Mutating a nanobody against a halobacterial winged helix-turn-helix protein

The starting design is a 126-residue nanobody (VHH) that sits against the helices and adjoining loops of a winged helix-turn-helix DNA-binding protein from Halobacteria.

Target sequence: MSQAQQSTTSIADLPPSAKFVNYVLEQESHLTQGELTERTQLSSRTVRGALRKLEEADIVHEDVCLRDARKRVYSLEASD

Starting design: AVQLQASGGGFVQPGGSLRLSCAASGFTSEFYIDGWFRQAPGKEREFVSAIYSFNGITYYADSVKGRFTISRDNSKNTVYLQMNSLRAEDTATYYCARATRILPVSLLPLPDKYVWGQGTQVTVSS

Predicted structure:
Amino acid sequence: MSQAQQSTTSIADLPPSAKFVNYVLEQESHLTQGELTERTQLSSRTVRGALRKLEEADIVHEDVCLRDARKRVYSLEASD
Amino acid sequence: AVQLQASGGGFVQPGGSLRLSCAASGFTSEFYIDGWFRQAPGKEREFVSAIYSFNGITYYADSVKGRFTISRDNSKNTVYLQMNSLRAEDTATYYCARATRILPVSLLPLPDKYVWGQGTQVTVSS
Repeated sequence: MSQAQQSTTSIADLPPSAKFVNYVLEQESHLTQGELTERTQLSSRTVRGALRKLEEADIVHEDVCLRDARKRVYSLEASD
Repeated sequence: AVQLQASGGGFVQPGGSLRLSCAASGFTSEFYIDGWFRQAPGKEREFVSAIYSFNGITYYADSVKGRFTISRDNSKNTVYLQMNSLRAEDTATYYCARATRILPVSLLPLPDKYVWGQGTQVTVSS
């Protein structure tokens, strides 16, 4: 690991759709991609792209959905 | 302090039109849902319409679909309700409301999820 303890990528540097998905996850954790699509009213493709950028920035992590192993749930990595 | 001010109500004959406005101030949230509700005498407040701030997606109660249009002017931080083909049963006090918690569609009709503005009276009568 060559990186310092804090990431230099912040939510402010991300596209508007990623900011919106992050806002929803601040309010409600452990949402599937489908639930995020329903909350945000964005396309599934847009939500996937937003989640990818949030994961790359270490803002969001995914876990297995215990009720349906074909799905993942998403939550914020750190809370301020 | 946050404020929502609804205006534009009045008296109109059946078949007529009115446009309601709601100016928002004091809110700091980047994302929100604006809604319109109405309350007739002796009845509970009922959901009329909602609009998502991020992408402008709209929802309507079945009773107003095709007749009412919700819209926003972001430069004025104002939400509108264009009411066409008005009927006597549309007579009510109309309220604008804002939710800063992003709601699933099933919760859009729930009044306790919103911060409320002052109402404006709409009376539809011959």

Residues are numbered sequentially along each chain, without an antibody numbering scheme. All structures and outcomes here are computational predictions, and none comes from an assay.

The binder's three complementarity-determining regions (CDRs) converge on target Phe20, which is touched by Phe31 of CDR1, Phe54 of CDR2 and Ile102 of CDR3. On one side of this patch, binder Tyr52, Asn55 and Tyr59 gather around target Gln41. Elsewhere, the backbone of CDR3 forms hydrogen bonds to target Tyr23, Gln27 and Glu38. Each trial mutates the best design so far, called the template, and is compared with it.

1. V105R replaces a CDR3 valine whose backbone forms a hydrogen bond to target Glu38. Put simply, the mutation is predicted to make the binder stick far less tightly, so the template stays. The variant cannot be placed reliably on the target. Arginine could in principle make the same backbone bond, so the old contact does not explain the loss.

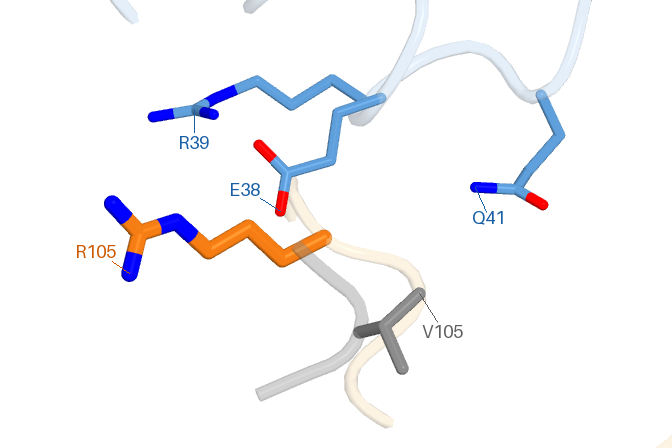
V105R is shown with the old side chain in gray, the new one in orange, and target Glu38, Arg39 and Gln41 in blue. Only one of the repeated predictions is pictured each time, with dashes for its possible hydrogen bonds; only those that persist from model to model count as bonds in the text.

2. I102N changes the CDR3 isoleucine that lies against target Phe20, Tyr23 and Val24 and bonds through its backbone to Gln27. The mutation seems to hurt predicted binding severely and is discarded. No dependable binding arrangement emerges. Asparagine is close to isoleucine in size, but its polar amide is probably a poor partner for this nonpolar face of the helix.

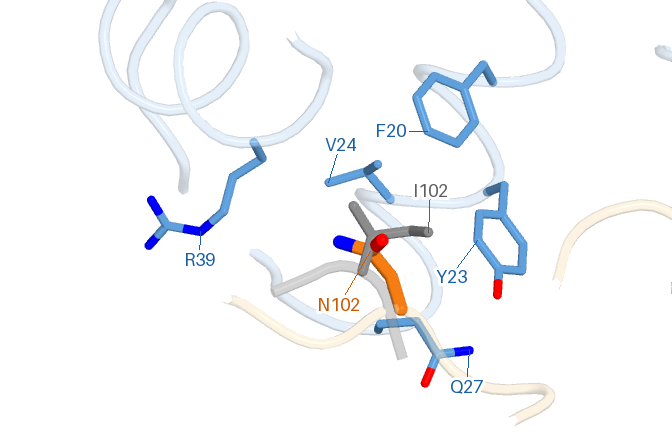
I102N is shown with target Phe20, Tyr23, Val24, Gln27 and Arg39.

3. F31M alters the CDR1 phenylalanine that rests on target Lys19, Phe20 and Tyr23, with a backbone hydrogen bond to Tyr23. For this variant, the modelled interface binds far worse, and the template is unchanged. The new contacts are too uncertain to describe. Methionine is also hydrophobic, which suggests that the site needs the shape of the flat, rigid ring as well.

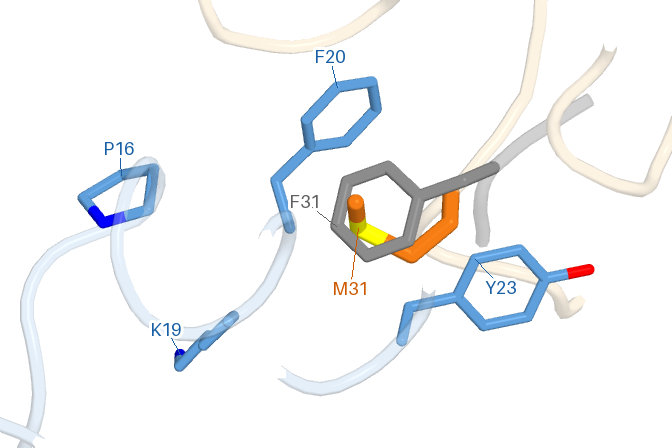
F31M is shown with target Pro16, Lys19, Phe20 and Tyr23.

4. R101K, I102V and D112E are made together in CDR3. Binder Arg101 touches target Gln27 and bonds to its backbone, binder Ile102 covers the nonpolar helix face, and binder Asp112 has no lasting target contact. In short, the trio is expected to make the binder hold far less tightly, and it is dropped. The variant's position on the target is unresolved. Each exchange is chemically conservative, and this trial cannot apportion the loss among them.

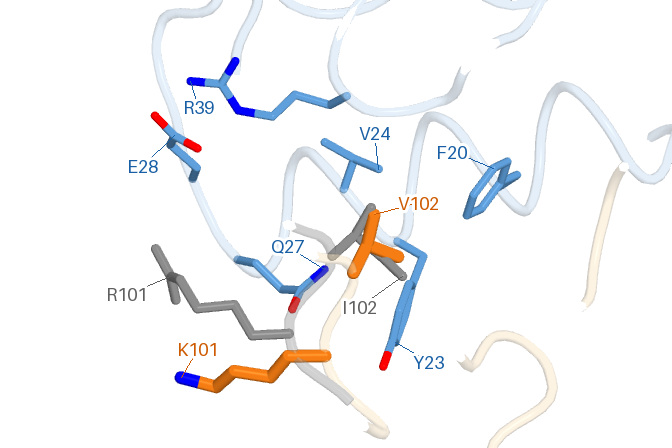
I102V and R101K are shown with target Phe20, Tyr23, Val24, Gln27, Glu28 and Arg39.

5. N55L replaces the CDR2 asparagine that forms a hydrogen bond to the backbone of target Gln41. The change appears very harmful to computed binding and is not kept. There is no trustworthy model of the new complex. One possibility is that a branched, nonpolar side chain sits badly beside the polar backbone of this target loop.

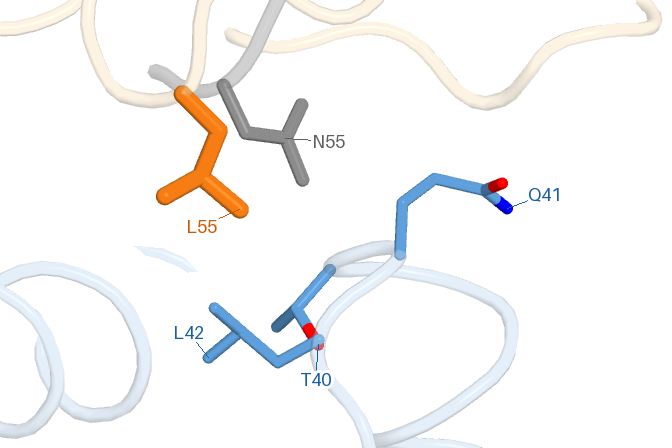
N55L is shown with target Thr40, Gln41 and Leu42.

6. L110N changes a CDR3 leucine that makes no consistent contact with the target. For the L110N variant, the interface is predicted to bind better, and this design becomes the template. Binder Asn110 has no consistent target contact either, so the contacts do not explain the gain. A polar residue here may favor a loop conformation that suits binding.

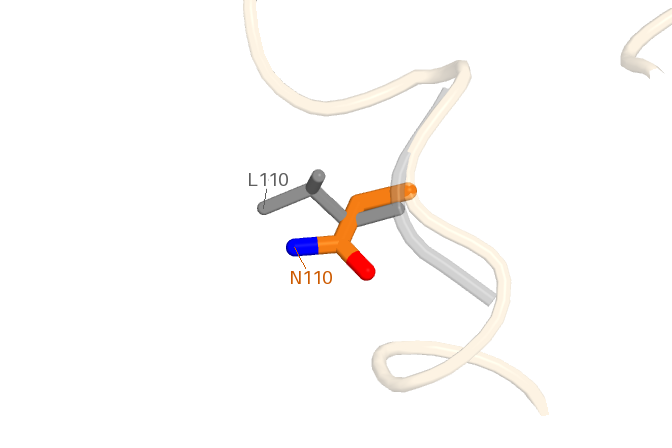
L110N is shown, with no target residue close enough to be drawn.

7. D34A removes a negative charge from CDR1, at a position with no lasting target contact. Put simply, the binder is now predicted to stick more tightly, and D34A joins L110N in the template. Binder Ala34 does not engage the target, but contacts shift elsewhere. Binder Ser29 settles against target Tyr23, and binder Arg101 forms a salt bridge with target Glu28 while coming near the like charge of target Arg39. Backbone hydrogen bonds are lost from binder Phe31 to target Tyr23, and from binder Thr100 to target Tyr23 and Gln27. The benefit is probably indirect, arising from how the loops are seated.

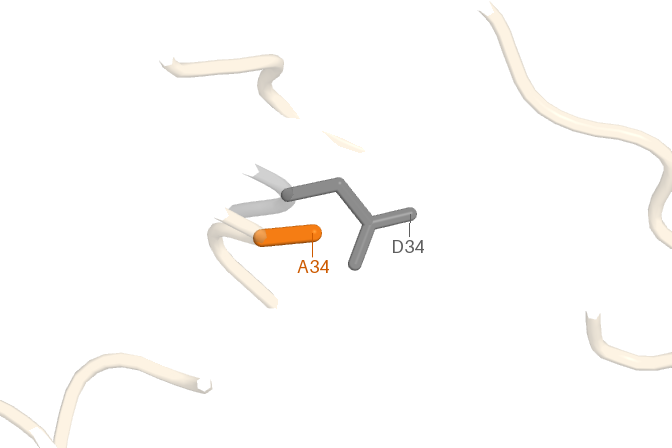
D34A is shown, with no target residue near enough to appear.

8. V105R is now made in the template carrying D34A and L110N, where the valine's backbone still bonds to target Glu38. The mutation seems to damage predicted binding badly and is set aside. As in trial 1, the complex has no reliable geometry. The two adopted mutations apparently do not suffice to accommodate this arginine.

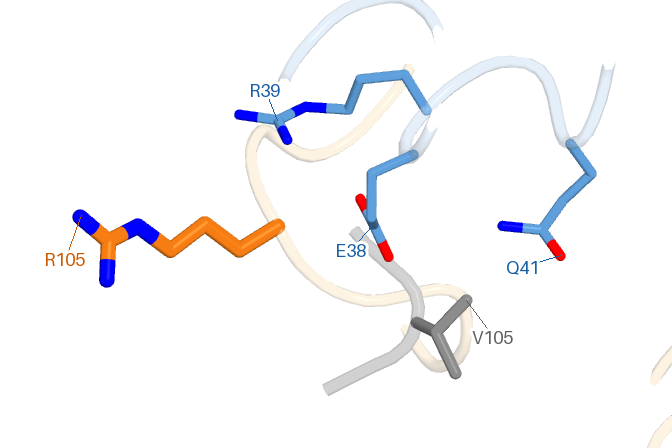
V105R, laid onto the earlier design's pose, is shown with target Glu38, Arg39 and Gln41.

9. F31L puts leucine in place of the binder ring that contacts target Lys19, Phe20 and Tyr23. For this variant, the computed interface binds much worse, so phenylalanine stays. Where the leucine would sit is uncertain. Being shorter and branched, it probably cannot reproduce the ring's broad contact with the target's aromatic side chains.

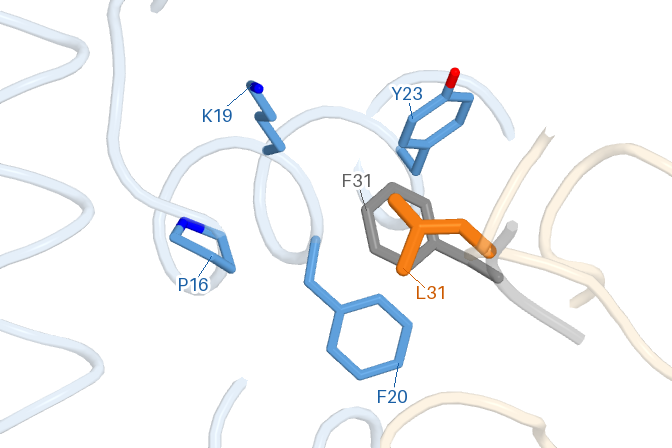
F31L is shown with target Pro16, Lys19, Phe20 and Tyr23.

10. Y52R, F54M and N55D change CDR2 together. In the template, binder Tyr52 leans on target Gln41, binder Asn55 bonds to that residue's backbone, and binder Phe54 lies against target Pro16, Phe20 and Leu42. In brief, the set is predicted to loosen the binder's hold greatly, and it is rejected. No well-defined complex results. Removing two aromatic rings and introducing two charges could each be costly, but their effects cannot be separated here.

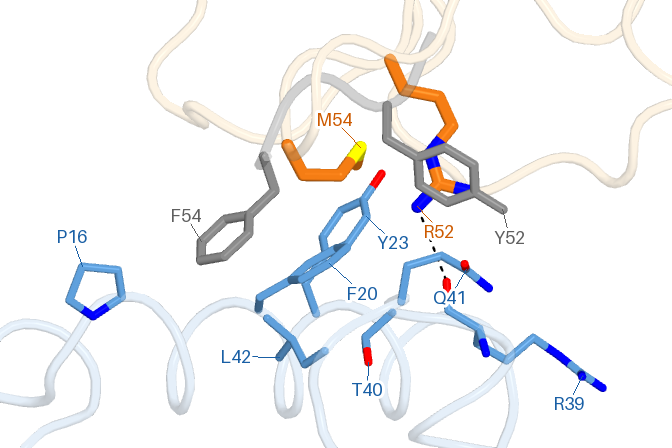
F54M and Y52R are shown with target Pro16, Phe20, Tyr23, Arg39, Thr40, Gln41 and Leu42.

11. F31M is tested in the present template, where binder Phe31 touches target Lys19, Phe20 and Tyr23 but lacks its original backbone bond. The mutation seems to hurt modelled binding greatly and is discarded. The binder again finds no definite placement. A loss in both backgrounds suggests that the need for the ring survives the contact changes of trial 7.

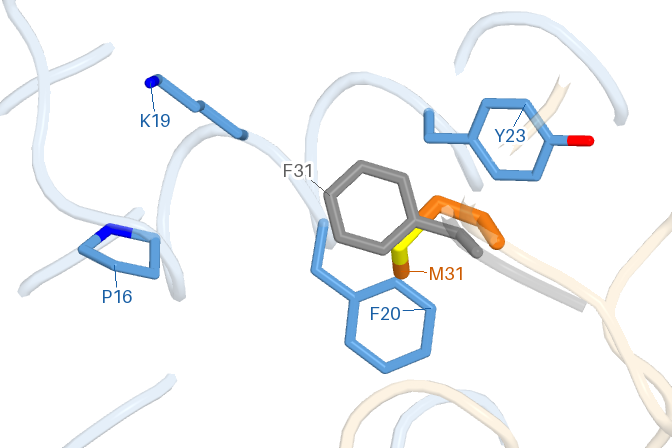
F31M, laid onto the earlier design's pose, is shown with target Pro16, Lys19, Phe20 and Tyr23.

12. F31P places proline at the same binder position, facing target Lys19, Phe20 and Tyr23. For the proline variant, the interface is expected to bind far worse, and the template stands. Its contacts cannot be assigned with confidence. Proline lacks the reach of phenylalanine and restricts the backbone, so it may both remove packing and distort CDR1.

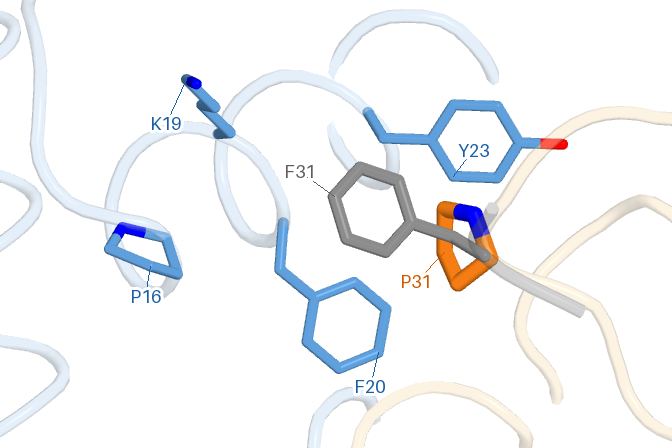
F31P, laid onto the earlier design's pose, is shown with target Pro16, Lys19, Phe20 and Tyr23.

13. N55E substitutes glutamate for the binder asparagine that bonds to the backbone of target Gln41. Put simply, the binder is predicted to stick about as tightly as before, and the template keeps asparagine. Binder Glu55 only grazes target Leu42, and the backbone bond from binder Val105 to target Glu38 disappears. The asparagine's hydrogen bond therefore seems dispensable. Comparison with leucine in trial 5 suggests that polarity matters more here than that particular bond.

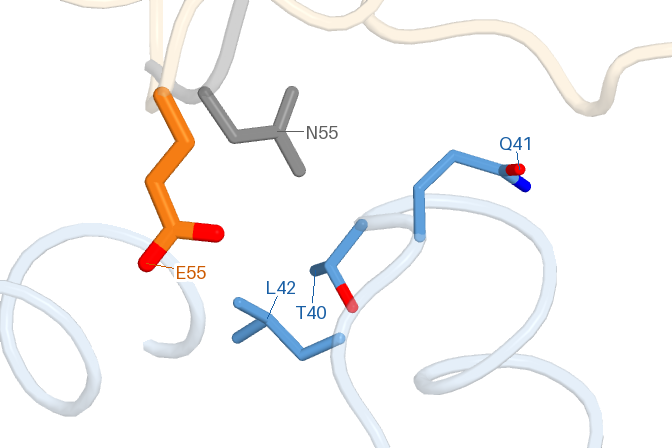
N55E is shown with target Thr40, Gln41 and Leu42.

14. I102W enlarges the binder residue that now contacts target Phe20, Tyr23, Val24 and Arg39, with a backbone bond to Gln27. The change appears to weaken predicted binding sharply and is not kept. Tryptophan retains most of these contacts but trades packing against target Arg39 for a hydrogen bond to its backbone. Binder Phe31 regains its backbone bond to target Tyr23. However, binder Ser29 no longer rests on that tyrosine, and binder Tyr52 and Asn55 lose their contacts with target Gln41. The bulky ring probably fits only by displacing other parts of the interface.

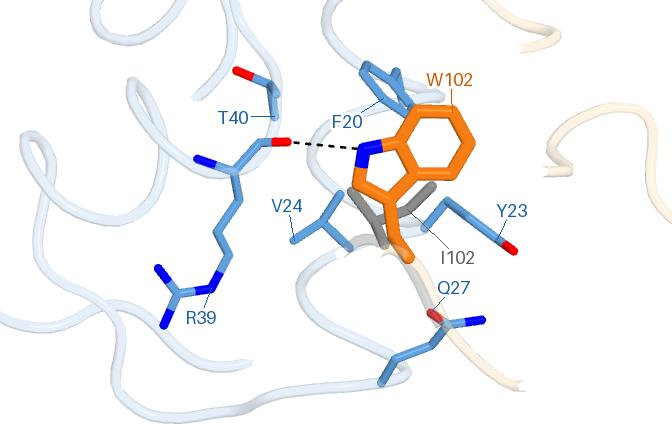
I102W is shown with target Phe20, Tyr23, Val24, Gln27, Arg39 and Thr40.

15. I102V, made alone this time, trims one carbon from the binder side chain lying among target Phe20, Tyr23, Val24 and Arg39. For this variant, the modelled interface binds far worse, so isoleucine remains. Valine touches the same residues and keeps the backbone bond to target Gln27, so the contacts do not account for the loss. It may simply fill the space less completely.

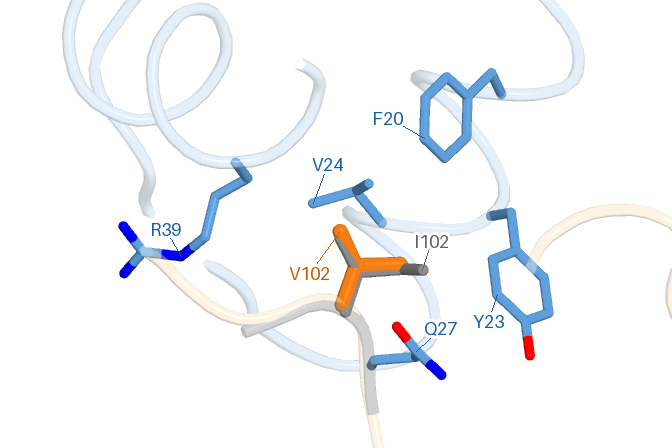
I102V is shown with target Phe20, Tyr23, Val24, Gln27 and Arg39.

16. F31H exchanges the binder's phenyl ring, set against target Lys19, Phe20 and Tyr23, for an imidazole. In short, the binder is expected to stick far less tightly, and the mutation is dropped. The prediction settles on no clear arrangement. Histidine is flat and aromatic but smaller and more polar, so aromatic character alone appears insufficient.

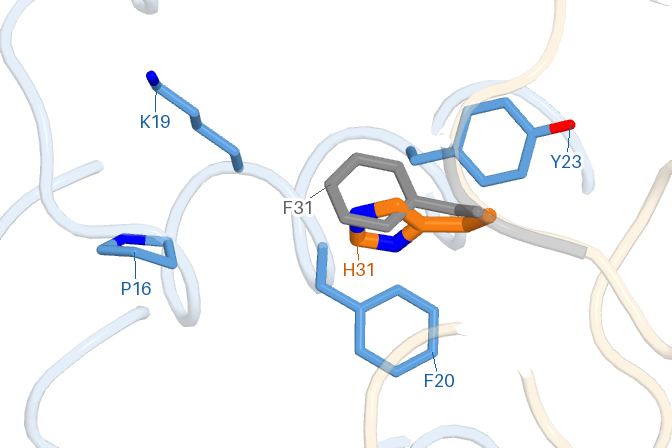
F31H, laid onto the earlier design's pose, is shown with target Pro16, Lys19, Phe20 and Tyr23.

17. R101Y replaces the binder arginine that touches target Gln27, pairs with target Glu28 and lies near the positive charge of target Arg39. The mutation seems to hurt computed binding severely, and the template is retained. The tyrosine's contacts remain undetermined. A reasonable inference is that the salt bridge is worth more than any relief from charge repulsion, although the ring may also fit poorly.

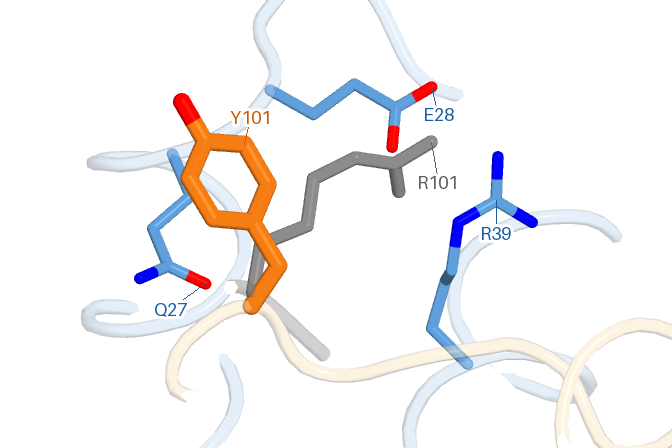
R101Y is shown with target Gln27, Glu28 and Arg39.

18. V105R, P109S and K113L are combined in CDR3. Binder Val105 bonds through its backbone to target Glu38, whereas binder Pro109 and Lys113 have no persistent target contact. For this variant, the interface is predicted to bind better, and all three mutations enter the template. Binder Arg105 loses the backbone bond and merely brushes target Glu38 and Gln41, while binder Ser109 and Leu113 make no lasting contact. New packing appears between binder Tyr59 and target Gln41, binder Arg101 and target Glu28, and binder Pro104 and target Glu38. Since V105R alone is strongly unfavorable in trial 8, one or both companions probably reshape the loop, but no single mutation can take the credit.

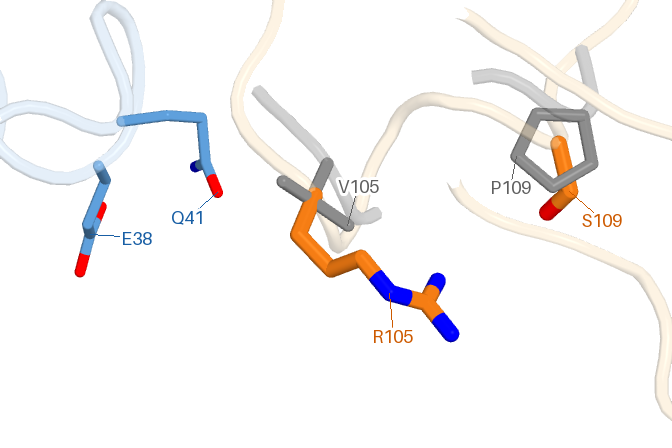
V105R and P109S are shown with target Glu38 and Gln41.

The best design overall is that of trial 18, carrying D34A, V105R, P109S, L110N and K113L. It is predicted to bind far better than the starting design, and its interface is modelled with confidence.

Final design: AVQLQASGGGFVQPGGSLRLSCAASGFTSEFYIAGWFRQAPGKEREFVSAIYSFNGITYYADSVKGRFTISRDNSKNTVYLQMNSLRAEDTATYYCARATRILPRSLLSNPDLYVWGQGTQVTVSS

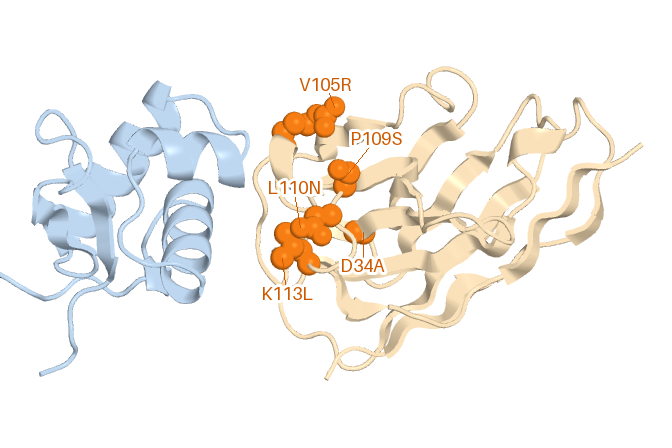
The whole final complex is shown with the target in pale blue, the binder in pale orange, and the side chains that differ from the start as orange spheres.

Against this target, the predictions favor closely fitted hydrophobic side chains around target Phe20 and Tyr23. Binder position 31 prefers phenylalanine to methionine, leucine, proline or histidine, and position 102 prefers isoleucine to the smaller, larger or more polar alternatives tried. Binder Phe54 completes this patch, although it is mutated only in combination.

At the edges, the predictions favor binder Arg101 opposite target Glu28, and a polar side chain, asparagine or glutamate, at binder position 55. The best design also keeps binder Tyr52 and Tyr59 against target Gln41, binder Ser29 against target Tyr23, and binder Pro104 against target Glu38 and Arg39. Changes to avoid in the binder include leucine at 55, tyrosine at 101, the combined replacement of 52, 54 and 55 tried here, and V105R on its own. The predicted gains come from preserving the central side chains while changing loop positions that touch the target little or not at all.